# Reshaping a minibinder against HypC

The binder covers a patch of strands and loops on HypC, a hydrogenase maturation protein from Mycobacteriaceae. Methionine, phenylalanine and valine side chains make part of this surface oily, while a glutamine and two glutamates offer polar partners. The binder, 63 residues long, meets it with three helices.

Target sequence: MCLGIPGQVVHMLEGYGDQLALVDVAGEHRKVNVGMLPEETFAPGDWVIIHMGFVVEKTDKAGADAAMEGLELMGRGRDIELSP

Starting binder: MSEPDRELYEKMASNLREMGDSLSEEEVRALAEEYIRRGRPNKAEMLMRAGRDVMAERAAAAQ

Co-folded model of the target and the binder:
């Protein structure tokens, strides 16, 4: 049931053929490959699901919250995009 | 191959080439299997095709 790790787009990285984005994952910025979704655009604040260094799904806050709750059931991740 | 499929294939292949040897054949297959699980068999097919082609390029260059 591990469907991926939620993240939030910070911005696209220029100079990489528009295939890398900087994504905030649990408070760390990561370079994540978006090339599996070439039909999508990514803007700051967009929510994504990450698997093996690739964005595999563009989602919304509700989808990211659901993914985070699944991770909490398997471990402890209280600081990621939970309601105050 | 349709135009959207070719475009998807090409971008996936370009990304795989850029990562060099840091992404294994097993990891490519695992990602494709994840797309199958997510109901995206066309993306899985394009990824599998791109992965096979890039790995074949690497194998030929190593010989």
């Amino acid at each position: 049931m591990c469907l991926g790790i939620p993240g939030q787009v910070v911005h696209m990285l220029e100079g990489y053929g528009d295939q890398l984005a900087l994504v905030d994952v649990a408070g760390e910025h990561r370079k994540v490959n978006v090339g599996m979704l070439p039909e999508e655009t990514f803007a700051p604040g967009d929510w994504v699901i990450i698997h093996m260094g690739f964005v595999v799904e563009k989602t919304d806050k509700a989808g990211a919250d659901a993914a985070m709750e699944g991770l909490e059931l398997m471990g402890r991740g209280r600081d990621i995009e939970l309601s105050p | 191959m349709s135009e959207p499929d070719r475009e998807l294939y090409e971008k996936m292949a370009s990304n795989l080439r850029e990562m060099g040897d840091s992404l294994s054949e097993e990891e490519v297959r695992a990602l494709a299997e994840e797309y199958i699980r997510r109901g995206r068999p066309n993306k899985a097919e394009m990824l599998m095709r791109a992965g096979r082609d890039v790995m074949a390029e690497r194998a030929a260059a190593a010989q």

Each mutant carries one or more swaps and is compared with the best design so far, from which it is made. All structures and effects are computed, not measured in experiments.

## Opposite the target's Glu39 and Met52

The Lys43Arg mutant's predicted grip on the target is tighter than before. In the binder's third helix, Lys43 forms a hydrogen bond to the backbone of target Met36 and a salt bridge with target Glu39. Arginine keeps both and also rests against target Leu37, so its broad, flat guanidinium group may fit this loop better than lysine's small amine. Arg43 is carried forward.

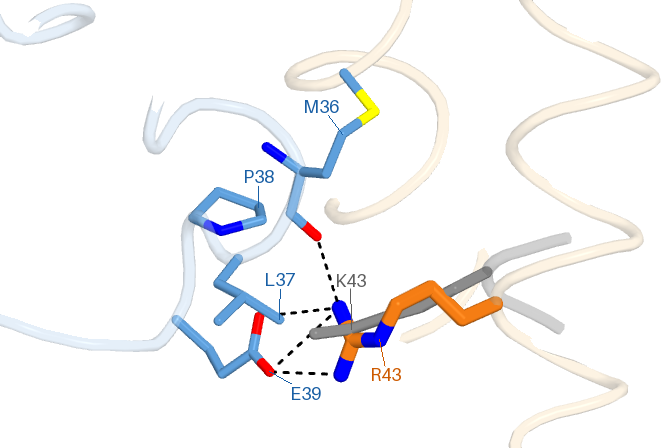
Lys43Arg beside target Met36, Leu37, Pro38 and Glu39, with the old side chain in gray, the new one in orange and target residues in blue. Throughout, dashed lines are the polar contacts of just the one model drawn; the text counts only contacts that most of the models share.

Computed affinity following Ala30Val turns out lower. Ala30, in the binder's second helix, touches target Met52, but the valine mutant cannot be placed reliably on the target. Valine branches close to the backbone and suits a helix less well than alanine, which is one possible cause.

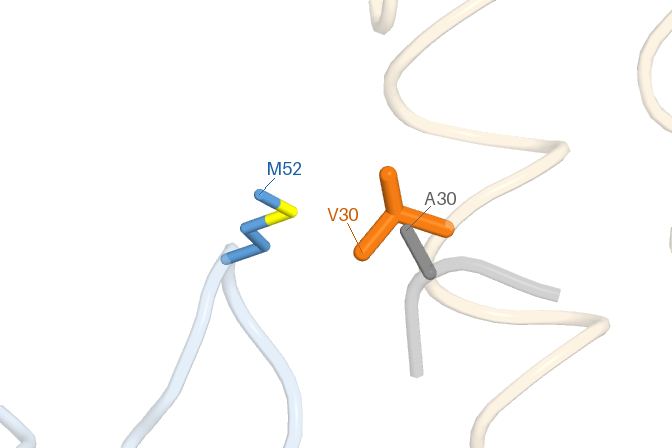
Ala30Val beside target Met52.

## Around the target's Gln19, Met36 and Val56

Together, Ser14Phe, Asn15Gly and Arg43Lys leave predicted affinity severely compromised. Binder Ser14 only grazes target Gln19, whereas Asn15 hydrogen-bonds to target Gln19 and Asn33 and lies against Gly35 and Met36. Glycine has no side chain to make those bonds, and lysine undoes the earlier gain. Either could contribute, but there is no dependable model of the complex to check.

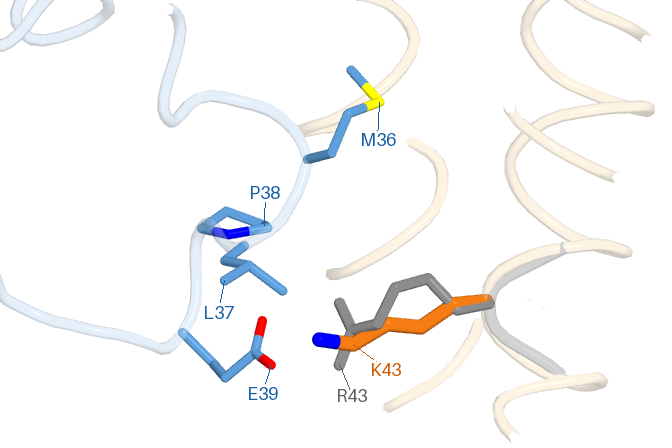
Arg43Lys near target Met36 to Glu39, with the mutant laid onto the earlier design's pose.

The mutant with Asn15Asp, Glu34Asp and Tyr35Ile is expected to associate less readily than the best design so far. Aspartate lacks the hydrogen-bond donor of binder Asn15 and is shorter than binder Glu34, which reaches target His51. Isoleucine removes a ring that lies on target Met36 and Val56, along with a hydrogen bond to the backbone of target Val55. The new arrangement is uncertain, and the three effects cannot be separated.

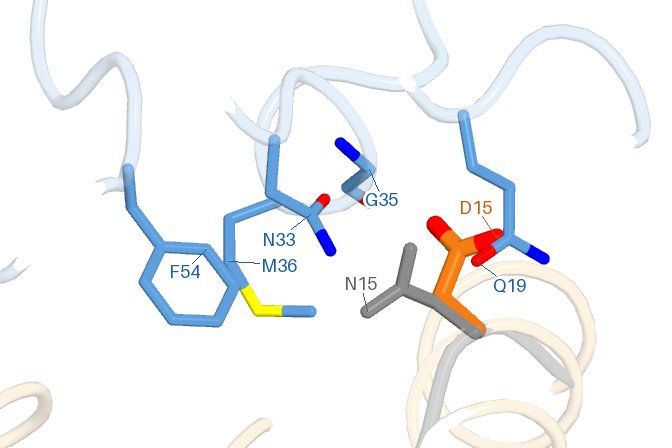
Asn15Asp, superimposed on the earlier design's pose, among target Gln19, Asn33, Gly35, Met36 and Phe54.

With Glu18Asp, Glu34Lys and Tyr35Phe, the modelled grip is far looser. Binder Glu18 hardly reaches target Gln19. Lysine reverses the charge beside target His51, and phenylalanine keeps the ring at binder position 35 while dropping its hydroxyl. No trustworthy complex emerges, so the loss belongs to the combination and says little about any one swap.

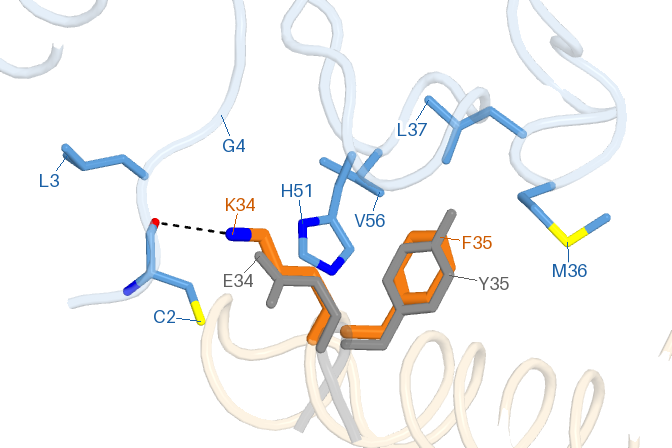
Glu34Lys and Tyr35Phe with target residues including Met36, Leu37, His51 and Val56.

## Along the target's loop from Met36 to Glu39

Predicted affinity following Arg43Phe is much lower. Phenylalanine can offer neither arginine's salt bridge to target Glu39 nor its hydrogen bond to the backbone of target Met36, and the mutant finds no clear position on the target. A flat side chain alone is apparently not enough here.

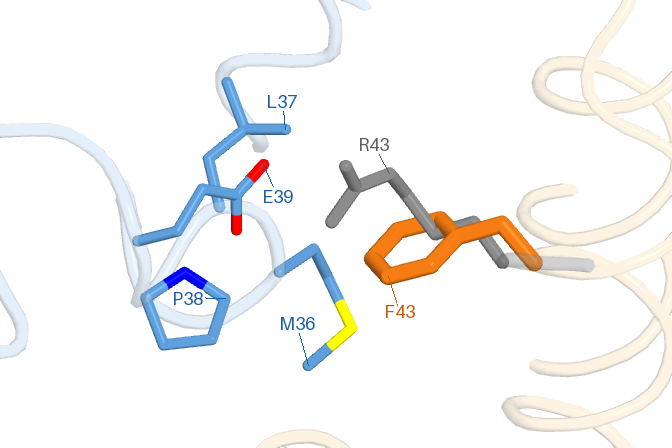
Arg43Phe, laid onto the earlier design's pose, beside target Met36, Leu37, Pro38 and Glu39.

Leu47Arg badly compromises computed affinity. Leu47, in the binder's third helix, makes a hydrophobic contact with target Met36. The mutant's contacts cannot be established, but a charge is probably costly to bury against that methionine.

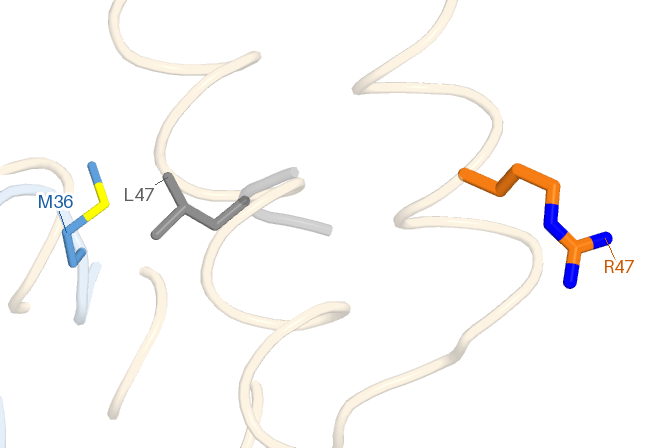
Leu47Arg and target Met36, with the mutant placed in the earlier design's pose.

The Leu47Pro mutant is predicted to associate far less readily, and it too lacks a reliable bound structure. Proline replaces the side chain that meets target Met36 and has no backbone NH for helical hydrogen bonding, so it may distort the third helix as well.

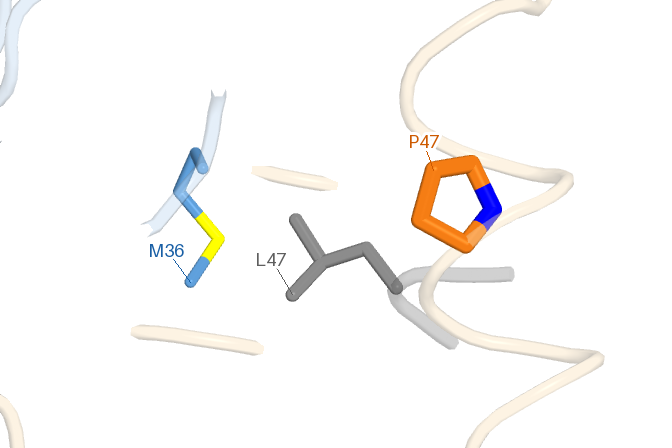
Leu47Pro next to target Met36, overlaid on the earlier design's pose.

Combining Leu8Tyr, Glu18Ser and Arg43Phe gives a much looser predicted grip. Binder Leu8 normally leans on target Pro38, and binder Glu18 is marginal to the interface. Where their replacements would sit is unclear. Since Arg43Phe is damaging alone, it could explain the result without the other two swaps.

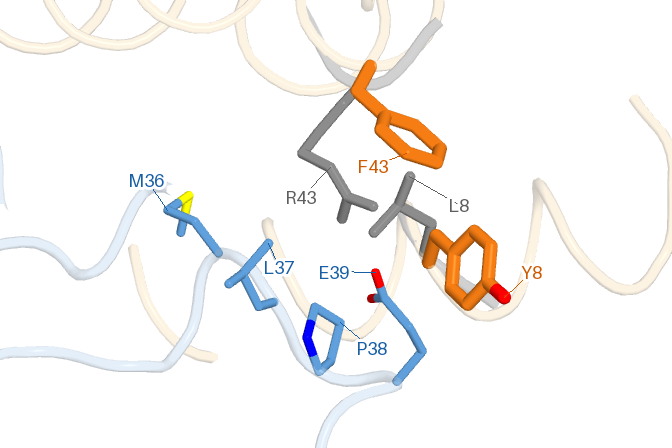
Arg43Phe and Leu8Tyr around target Met36 to Glu39, shown in the earlier design's pose.

## The target's Met52 and Glu39 revisited

Modelled affinity following Ser14Val, Glu25Leu and Ala30Lys turns out higher. Binder Val14 gives up serine's faint touch on target Gln19, position 25 makes no lasting contact before or after, and Lys30 meets target Met52 as alanine does. These contacts do not explain the gain, and no single swap can take the credit. Lysine's acceptance does suggest that size alone is not valine's problem at position 30. All three swaps are carried forward.

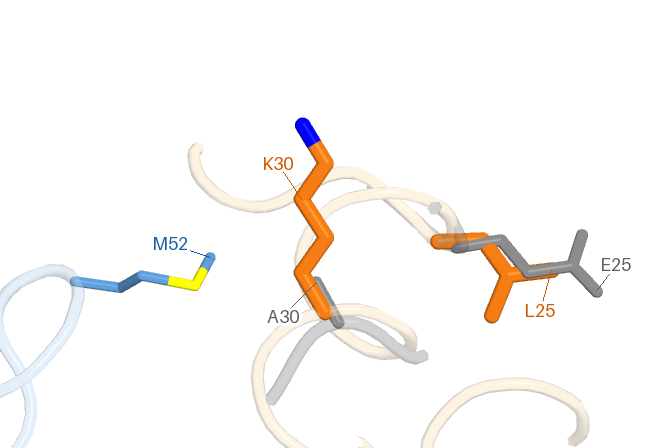
Ala30Lys and Glu25Leu, shown with target Met52.

In this new background, Arg43Lys leaves expected affinity heavily compromised. Arginine engages target Met36, Leu37 and Glu39, while the lysine mutant yields no convincing complex. Lysine does make the polar contacts in the starting design, so the size of the penalty may depend on the rest of the binder. Both direct comparisons favor arginine, implying that more than charge matters.

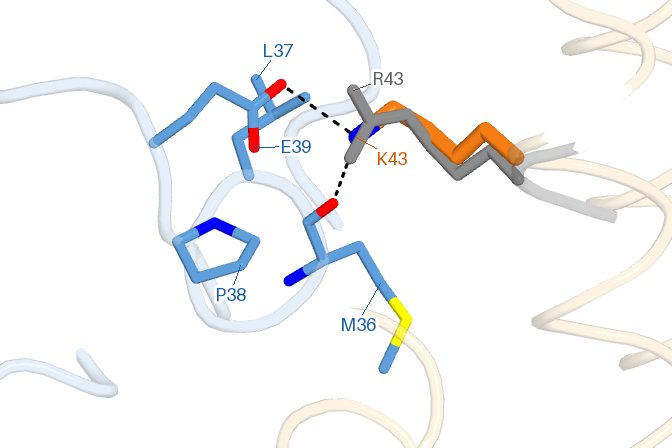
Arg43Lys facing target Met36, Leu37, Pro38 and Glu39.

## The second helix over the target's strands

The Tyr35Asp mutant is computed to associate much less readily than the best design so far. Binder Tyr35 covers target Met36 and Val56. Although the mutant's placement is unresolved, a short, charged side chain is presumably a poor substitute for a ring on this nonpolar surface.

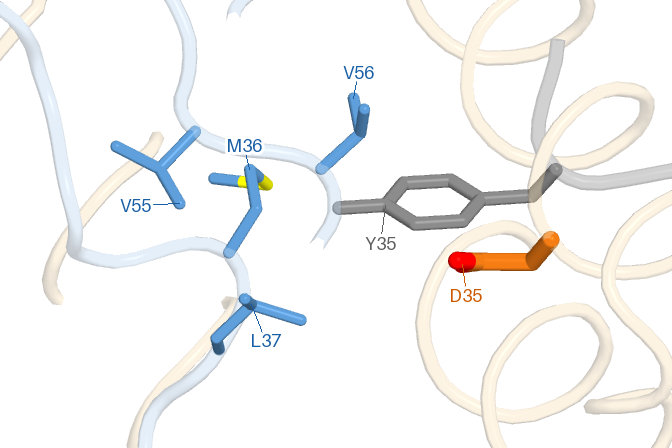
Tyr35Asp among target Met36, Leu37, Val55 and Val56.

The Arg38Val mutant's predicted grip is looser than before. Binder Arg38 lies along target Val56 and forms a salt bridge with target Glu57, whereas valine makes no persistent contact. Elsewhere, binder Tyr35 gains a hydrogen bond to the backbone of target Val55, and binder Leu31 loses touch with target Met36. The new bond apparently cannot repay the lost charge pairing and packing.

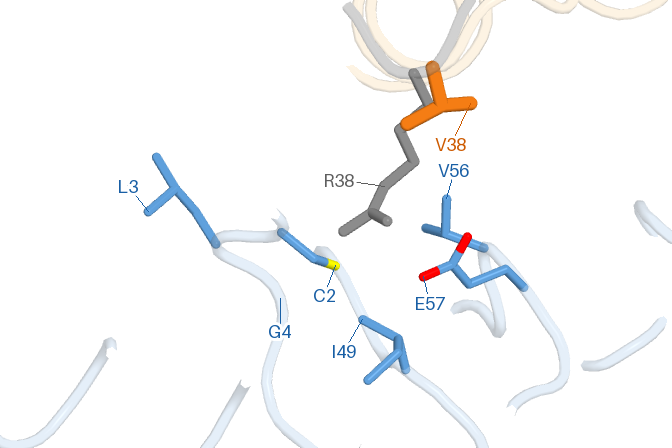
Arg38Val with target residues including Leu3, Ile49, Val56 and Glu57.

Computed affinity following Leu31Asn, Glu34Met and Tyr35Ile is far lower. Binder Asn31 still touches target Met36 and Phe54, but sets a polar amide against them. Binder Met34 keeps the contact with target His51 and adds Cys2, Leu3 and Val56, while binder Ile35 keeps target Val56 and loses Met36. Binder Asn15 also parts from target Met36, and binder Arg38 from target Val56. Poorer packing around the target's Met36 may outweigh the added contacts, though the swaps are not tested separately.

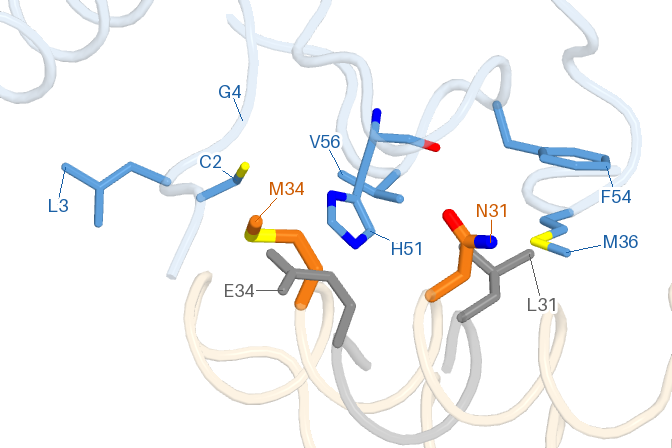
Leu31Asn and Glu34Met near target Cys2, Leu3, Met36, His51, Phe54 and Val56.

For Tyr35Phe alone, predicted affinity is greatly improved. The ring stays on target Met36 and Val56 and now reaches target Leu37 too. Tyrosine makes no steady hydrogen bond to the target in the parent design, so removing its hydroxyl plausibly costs little and lets the ring settle among nonpolar neighbors. The same swap fares badly alongside Glu18Asp and Glu34Lys, suggesting that those companions, or the earlier background, mask its benefit. Phe35 is carried forward.

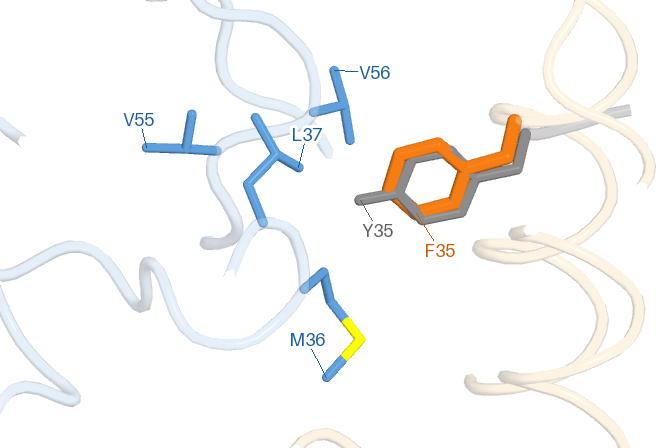
Tyr35Phe among target Met36, Leu37, Val55 and Val56.

The mutant carrying Phe35Tyr, Arg38Ile and Leu47Ala is expected to associate far less readily. It restores the hydroxyl, removes the charge that pairs with target Glu57, and shortens a side chain that meets target Met36. Earlier mutants make each a plausible cost, but their shares are unknown and the complex cannot be modelled with confidence.

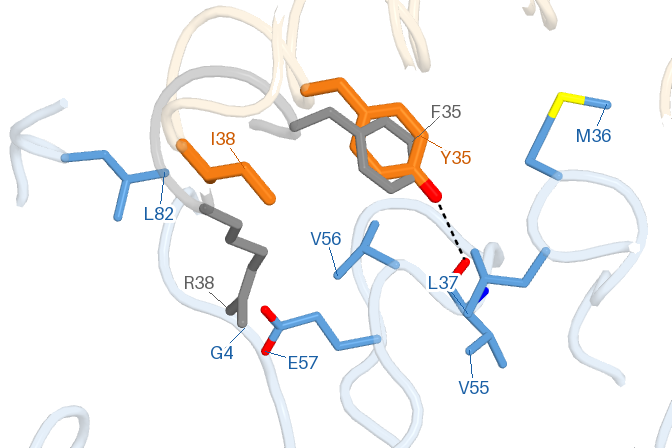
Phe35Tyr and Arg38Ile with target residues including Met36, Leu37, Val56 and Glu57.

## The whole interface

The best design overall carries Ser14Val, Glu25Leu, Ala30Lys, Tyr35Phe and Lys43Arg, and its predicted binding is far stronger than that of the starting design.

Final binder: MSEPDRELYEKMAVNLREMGDSLSLEEVRKLAEEFIRRGRPNRAEMLMRAGRDVMAERAAAAQ

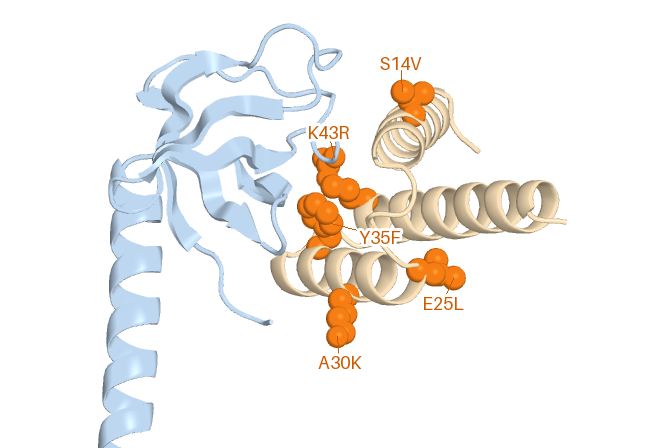
The final complex, with the target in pale blue, the binder in pale orange and the side chains that differ from the start as orange spheres.

The predictions favor a nonpolar cover for target Met36, supplied by binder Met12, Leu31, Phe35 and Leu47. Position 35 does best with an aromatic ring that has no hydroxyl, and position 47 prefers leucine to arginine or proline. Around this center, binder Met19, Leu23 and Leu31 meet target Phe54, and binder Leu8 and Lys11 meet target Pro38, although no single swap tests these contacts.

They also favor arginines at binder positions 38 and 43, paired with target Glu57 and Glu39 respectively. At position 43, which also bonds to the target backbone, even lysine falls short. Binder Asn15 appears worth keeping for its hydrogen bonds to target Gln19 and Asn33, though it is only changed in combinations.

The swaps to avoid, by these predictions, are those that put a charge on the oily center, take away either arginine, or place valine at binder position 30 or proline at position 47.